# Designing a minibinder for a nuclear transport factor 2 family protein

How can a binder cover exposed hydrocarbon while accommodating the charges around it? This site, on a nuclear transport factor 2 family protein from Phenylobacterium sp., sets leucines, alanines and prolines among arginines. All structures and binding outcomes here come from computation, not experiment.

Target: MPSQDDTRLTLERYAAAWLKGDLPTLSALYADDIVFTYLGQHGLAGRHEGKPRALAALAEFTRRTGRRLKAVTDVMAGPNLGALVVREAMGPDAVEVTRVLVYTVRGGLMRTCTIYDEDPALIDRLVGDKPL

Starting binder: MSEAIEKFAEDLKILIKLYKQYKYERENGEIDREGYRFLKEALIYLIRRYAEEKGEDDFEKAIDDLANSDDDDDFESISALANRAIKALD

Computed backbone of the complex, before any changes:
Amino acid sequence: MPSQDDTRLTLERYAAAWLKGDLPTLSALYADDIVFTYLGQHGLAGRHEGKPRALAALAEFTRRTGRRLKAVTDVMAGPNLGALVVREAMGPDAVEVTRVLVYTVRGGLMRTCTIYDEDPALIDRLVGDKPL
Amino acid sequence: MSEAIEKFAEDLKILIKLYKQYKYERENGEIDREGYRFLKEALIYLIRRYAEEKGEDDFEKAIDDLANSDDDDDFESISALANRAIKALD
Repeated sequence: MPSQDDTRLTLERYAAAWLKGDLPTLSALYADDIVFTYLGQHGLAGRHEGKPRALAALAEFTRRTGRRLKAVTDVMAGPNLGALVVREAMGPDAVEVTRVLVYTVRGGLMRTCTIYDEDPALIDRLVGDKPL
Repeated sequence: MSEAIEKFAEDLKILIKLYKQYKYERENGEIDREGYRFLKEALIYLIRRYAEEKGEDDFEKAIDDLANSDDDDDFESISALANRAIKALD
């Protein structure tokens, strides 16, 4: 059964791995059936179901936006739901934006991730309309 | 089982398409290494899961070699592994 402590620990492990660029650990923290959801009006918007699809969507988002994590500014955890508040650089000018990544966690694994962007118009522009 | 194989094939086709885009960009400049590393993780996971499902040991060494390789040097190894997985679907 999920708990606030389990959710927090999982998110803290994810954040630490992300800050180190430890992508194998990030991937290992995703459930096999994880669902990533991008919001917005771009070609990667919508649900990406299963770990291979979620990682592929993340690979494409990263390629198109050049996104780089600058900081994890907060880790918020309830018994099932948690969030990371992050600052990321985007685009060729490395514009810093805040993102909020909302996760469900069960059994120490991330089951869903929905991503909320401070500047959706910037994201739409960088990602473009090409689907996955 | 047939449904699982269809899902694997669909996912593999998407990953190969993305890999070809990275290879093209590499040949014409620099690639986004973080994005490429996410793609590599997806391919390793998918092919390892397929190998486990089929009980095929033939992929294990190639997967391990790829997991430990330098990101810039493994494009041909990834292509070869993906082509082996596609052939195994036949």

Each candidate makes substitutions in the reference, the best binder so far, initially the starting design.

## Candidate 1

Problem: Verdict on E to W at position 41 and A to M at 42?

Solution: Predicted to be strongly detrimental. The original residues meet target L23, P24 and L55. No reliable pose emerges, possibly because the replacements are too bulky.

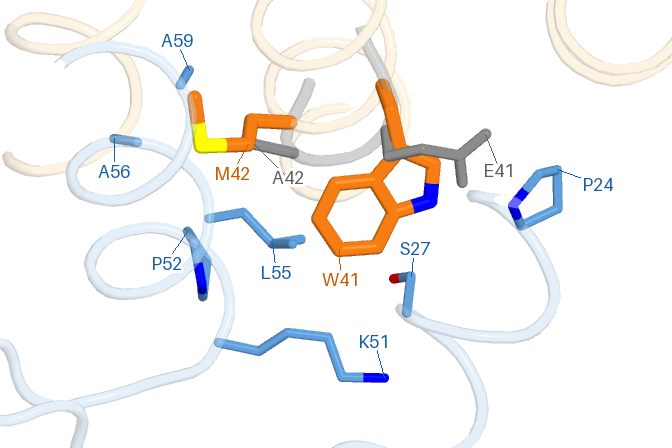
Substitutions at 41 and 42 on the earlier pose, with old side chains gray, new ones orange, and target residues, including P24 and L55, blue. The close-ups each come from a single predicted structure, whose polar contacts are dashed; the description keeps to bonds found in a majority of the models.

## Candidate 2

Problem: What happens with D to E at position 11, L to N at 18 and Q to Y at 21?

Solution: Predicted binding decreases sharply. In the reference, D11 pairs with target R53, L18 covers target A56 and E60, and Q21 meets target R63. The candidate's placement is uncertain, obscuring the cause.

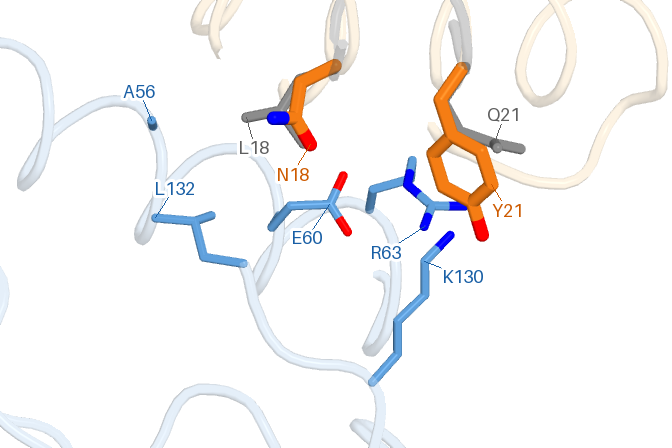
Binder N18 and Y21 on the earlier pose, near target A56 and R63.

## Candidate 3

Problem: Rate K to N at position 7, L to D at 18 and R to Y at 33: helps, hurts or neutral?

Solution: Hurts predicted binding badly, leaving no dependable pose. Removing binder K7 might ease repulsion from target R53, and binder R33 only grazes the target, but a carboxylate probably suits L18's packing role poorly.

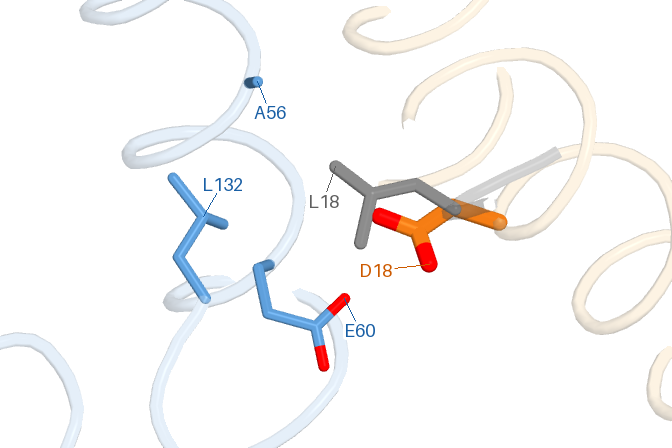
L to D at position 18, beside target A56 and E60.

## Candidate 4

Problem: How does D to W at position 32 with G to L at 35 compare with the reference?

Solution: Predicted affinity falls far short. Binder D32 forms a salt bridge with target R68, while G35 skims target A59 and T62. Large replacements may not fit, and no clear pose results.

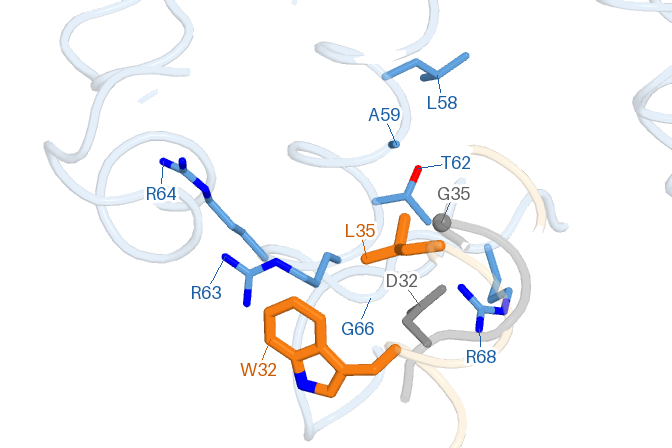
Binder W32 and L35 on the earlier pose, near target T62 and R68.

## Candidate 5

Problem: Do F to V at position 38 and E to L at 41 affect binding?

Solution: Yes, they greatly weaken predicted binding. Binder V38 reaches target L55 but loses the ring's contacts with L26 and L58, and binder L41 loses target P24. Valine seems too small for this patch, though its effect is not isolated.

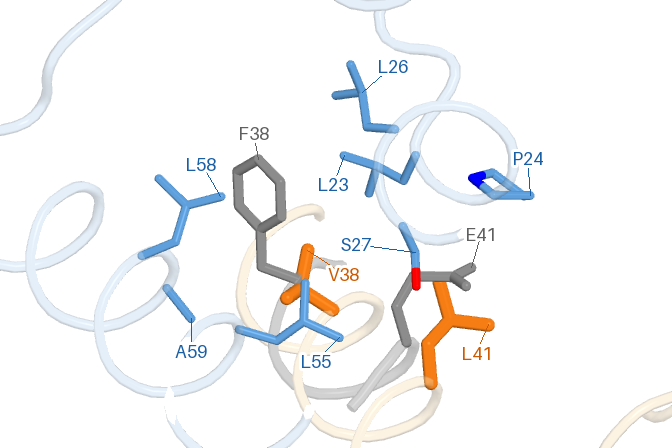
Binder V38 and L41 with target L23, L26 and L58.

## Candidate 6

Problem: With L to T at position 18 and R to Q at 49, is binding tighter or looser?

Solution: Looser, by prediction. Binder T18 gives up packing against target A56 and E60, while position 49 brushes target D32 either way. Threonine's shorter reach is the likelier cause.

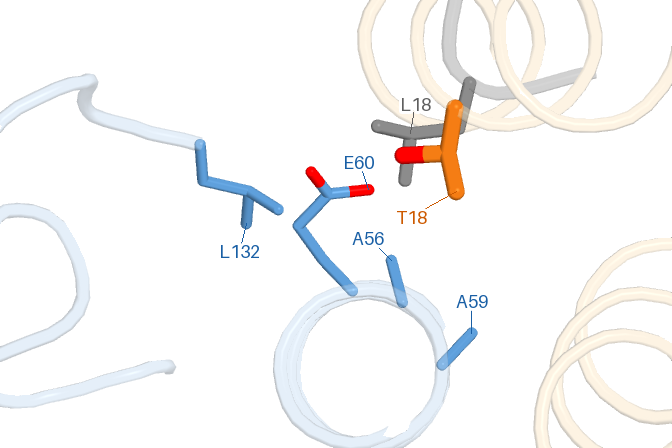
L to T at position 18, near target A56 and E60.

## Candidate 7

Problem: Verdict on I to L at position 14, L to F at 18 and E to G at 25?

Solution: Highly detrimental to modelled binding. The binder adopts another pose, with F18 against target T98, V100 and Y116. Position 14 leaves target R53 and L132, and glycine cannot keep the salt bridge to target R63.

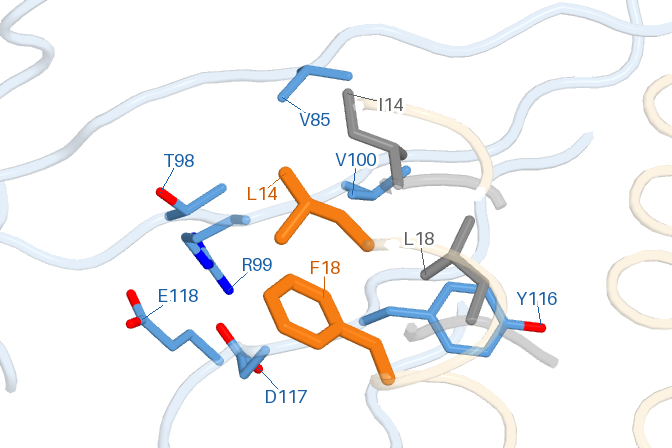
Binder L14 and F18 near target T98 and Y116, with the old binder laid onto the new pose.

## Candidate 8

Problem: What follows from E to Q at position 25 and E to F at 41?

Solution: Computed binding drops steeply. Binder Q25 loses the salt bridge to target R63, and F41 trades target L23 for S27. Binder D32's bridge to target R68 also disappears, so lost charge pairing may contribute.

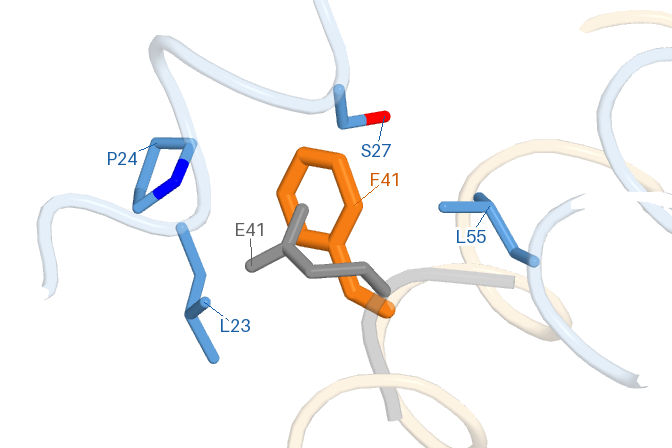
E to F at position 41, beside target P24 and S27.

## Candidate 9

Problem: Does Y to Q at position 22 with R to K at 37 help, hurt or do neither?

Solution: It hurts predicted binding severely. Binder Y22 and R37 hydrogen-bond to the target backbone at A59 and G21, respectively. Both replacements lose those bonds, plausibly for lack of reach.

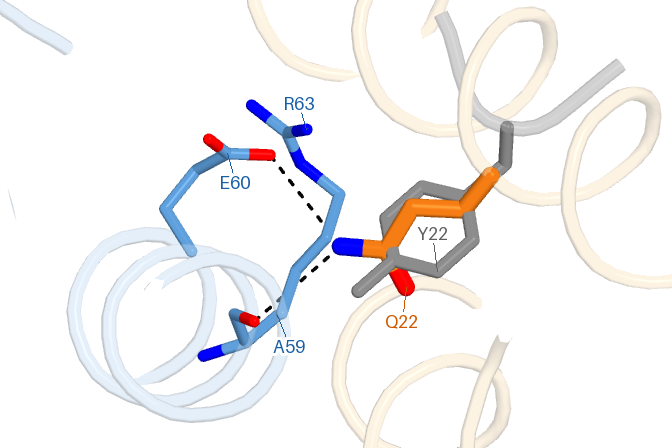
Y to Q at position 22, near target A59 and R63.

## Candidate 10

Problem: How do Q to D at position 21, D to N at 32 and Y to S at 45 fare?

Solution: They outperform the reference in predicted affinity, and all are carried forward. Binder N32 exchanges the salt bridge with target R68 for a hydrogen bond to the backbone of target T62. Binder D21 only grazes target R63, though its charge may suit that neighbourhood. Binder S45 keeps target K51 but loses P52 and the hydrogen bond to target D32. No single substitution can take the credit.

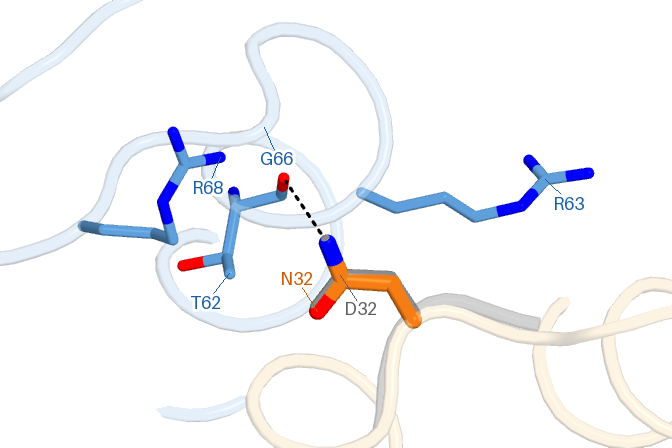
D to N at position 32, beside target T62 and R68.

## Candidate 11

Problem: Do E to A at position 25 and E to R at 41 change anything?

Solution: Yes, expected binding is much weaker, with no settled pose. Alanine cannot pair with target R63, and arginine may sit poorly against target L23 and P24.

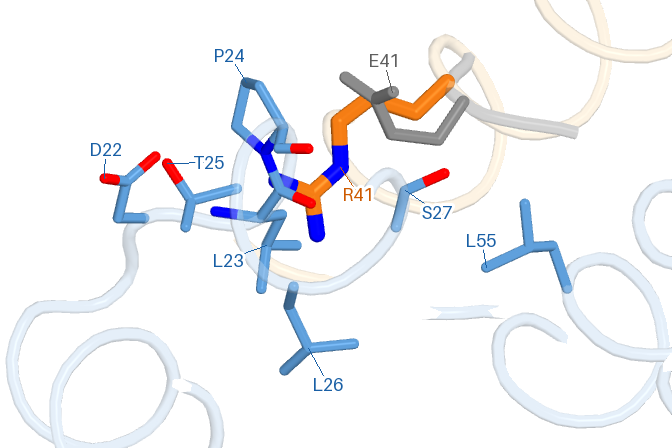
E to R at position 41 on the earlier pose, near target L23 and P24.

## Candidate 12

Problem: Do E to Q at position 41 and A to L at 82 tighten or loosen binding?

Solution: They tighten predicted binding, and both join the reference. Binder Q41 retains target L23, P24 and S27 and adds L55, while binder D21 gains a salt bridge to target R63. A neutral amide of glutamate's size plausibly suits this nonpolar patch. Position 82 makes no lasting target contact, but could contribute indirectly.

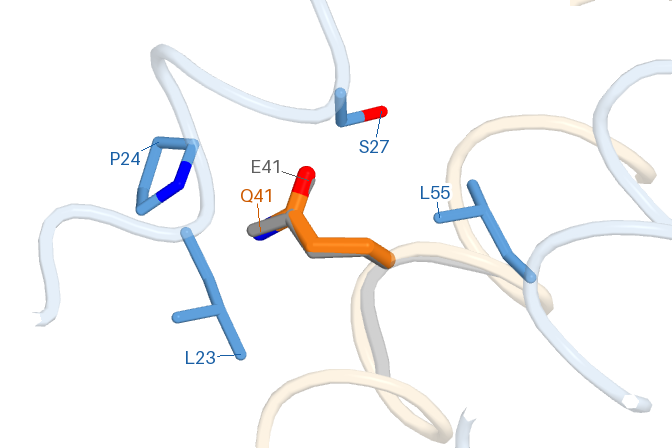
E to Q at position 41, beside target L23 and L55.

## Candidate 13

Problem: Verdict on Y to Q at position 22 and E to D at 25?

Solution: Very detrimental, as predicted binding goes. The reference's Y22 bonds to the backbone of target A59, and its E25 pairs with target R63. Shorter side chains may miss both, although no trustworthy pose confirms this.

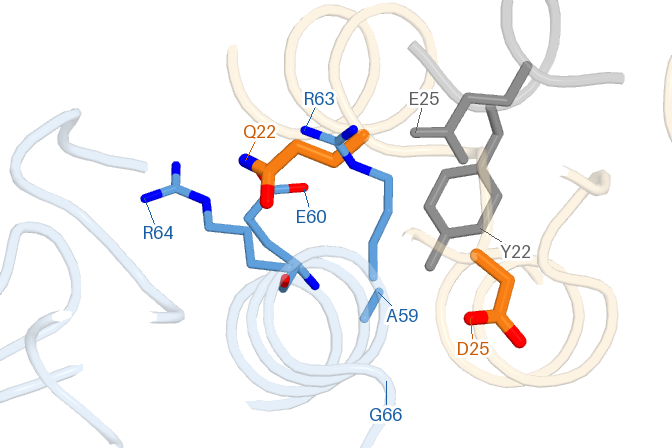
Binder Q22 and D25 on the earlier pose, near target A59 and R63.

## Candidate 14

Problem: What happens with G to A at position 35 and F to L at 59?

Solution: Modelled binding decreases greatly. The pose shifts, moving binder position 35 from target A59 and T62 toward M76 and breaking binder E10's bridge to target R53. The added methyl may crowd the interface, or losing binder F59, which has no stable target contact, may disturb the fold.

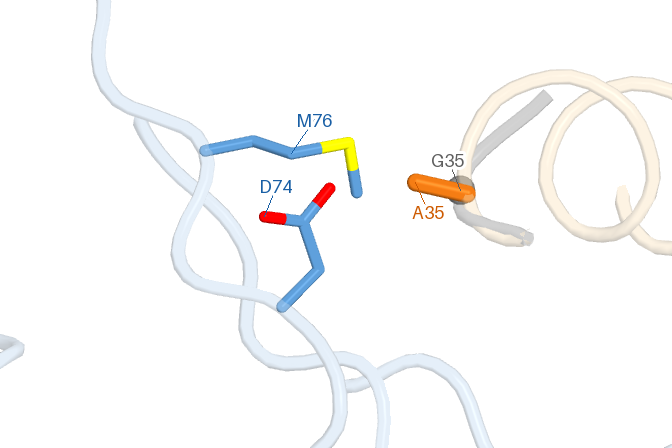
G to A at position 35 near target M76, with the old binder laid onto the new pose.

## Candidate 15

Problem: Rate Y to R at position 22 with E to L at 34.

Solution: It hurts predicted binding heavily, and the pose is unresolved. Arginine would bring like charge beside target R63, while leucine cannot keep the salt bridge to target R67.

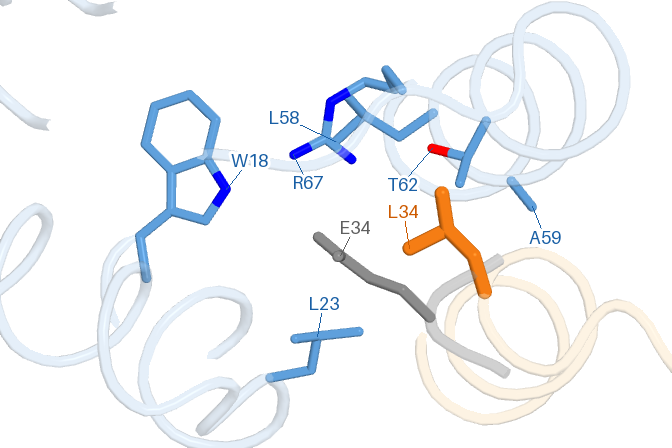
E to L at position 34 on the earlier pose, near target T62 and R67.

## Candidate 16

Problem: How does E to M at position 34 with F to Y at 38 compare?

Solution: Predicted affinity closely matches the reference, which stays unchanged. Binder M34 leaves target T62 and R67 for G21 and L23. Binder Y38 keeps part of the ring's packing and hydrogen-bonds to target R67, perhaps offsetting the lost salt bridge.

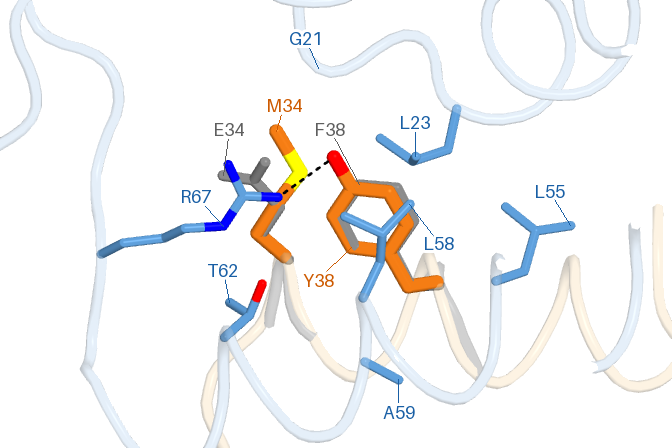
Binder M34 and Y38 with target G21, L23 and R67.

## Candidate 17

Problem: Do E to K at position 34, L to G at 39 and A to I at 42 matter?

Solution: Yes, they weaken computed binding drastically, leaving no credible pose. Lysine may repel target R67, glycine may loosen the binder's helix, and isoleucine may crowd target L55 and A56.

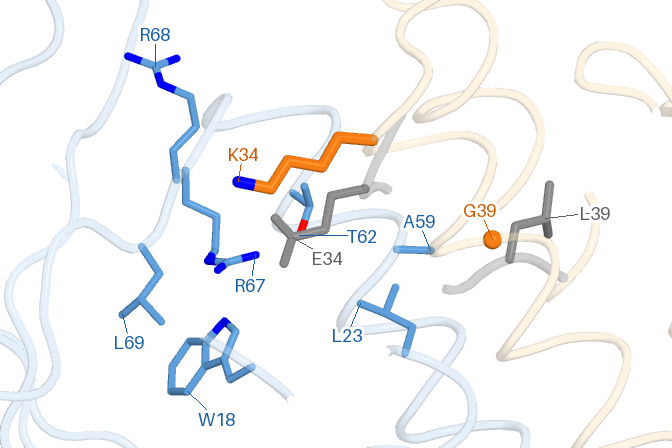
Binder K34 and G39 on the earlier pose, near target A59 and R67.

## What the target wants

The best design overall is candidate 12, carrying D21, N32, Q41, S45 and L82: MSEAIEKFAEDLKILIKLYKDYKYERENGEINREGYRFLKQALISLIRRYAEEKGEDDFEKAIDDLANSDDDDDFESISALLNRAIKALD

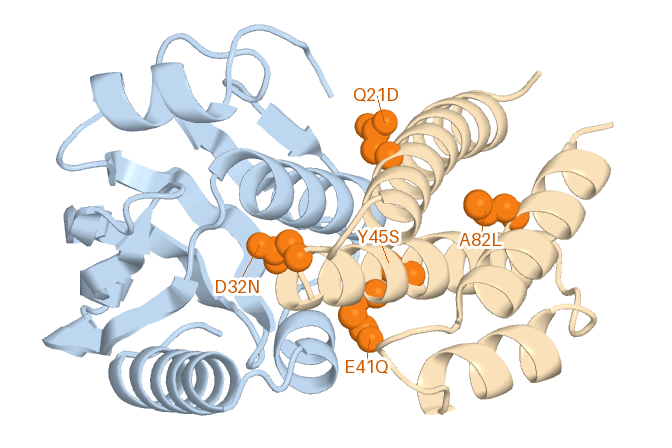
The final complex, with the target pale blue, the binder pale orange and substituted side chains as orange spheres.

Because substitutions always come in groups, individual preferences are inferences. On the binder's first helix, the predictions favor leucine at 18 against target A56, tyrosine at 22 reaching the backbone of target A59, and acids facing target R53 (positions 10 and 11) and R63 (21 and 25).

Further along, they favor neutral amides at binder positions 32 and 41, and an aromatic ring at 38 over the target's leucines. Serine suffices at 45, and glutamate at 34 appears replaceable when tyrosine at 38 engages target R67.

The predictions argue against enlarging binder G35 or A42, shortening L18, Y22, E25 or F38, and placing hydrophobic side chains or arginine at 41.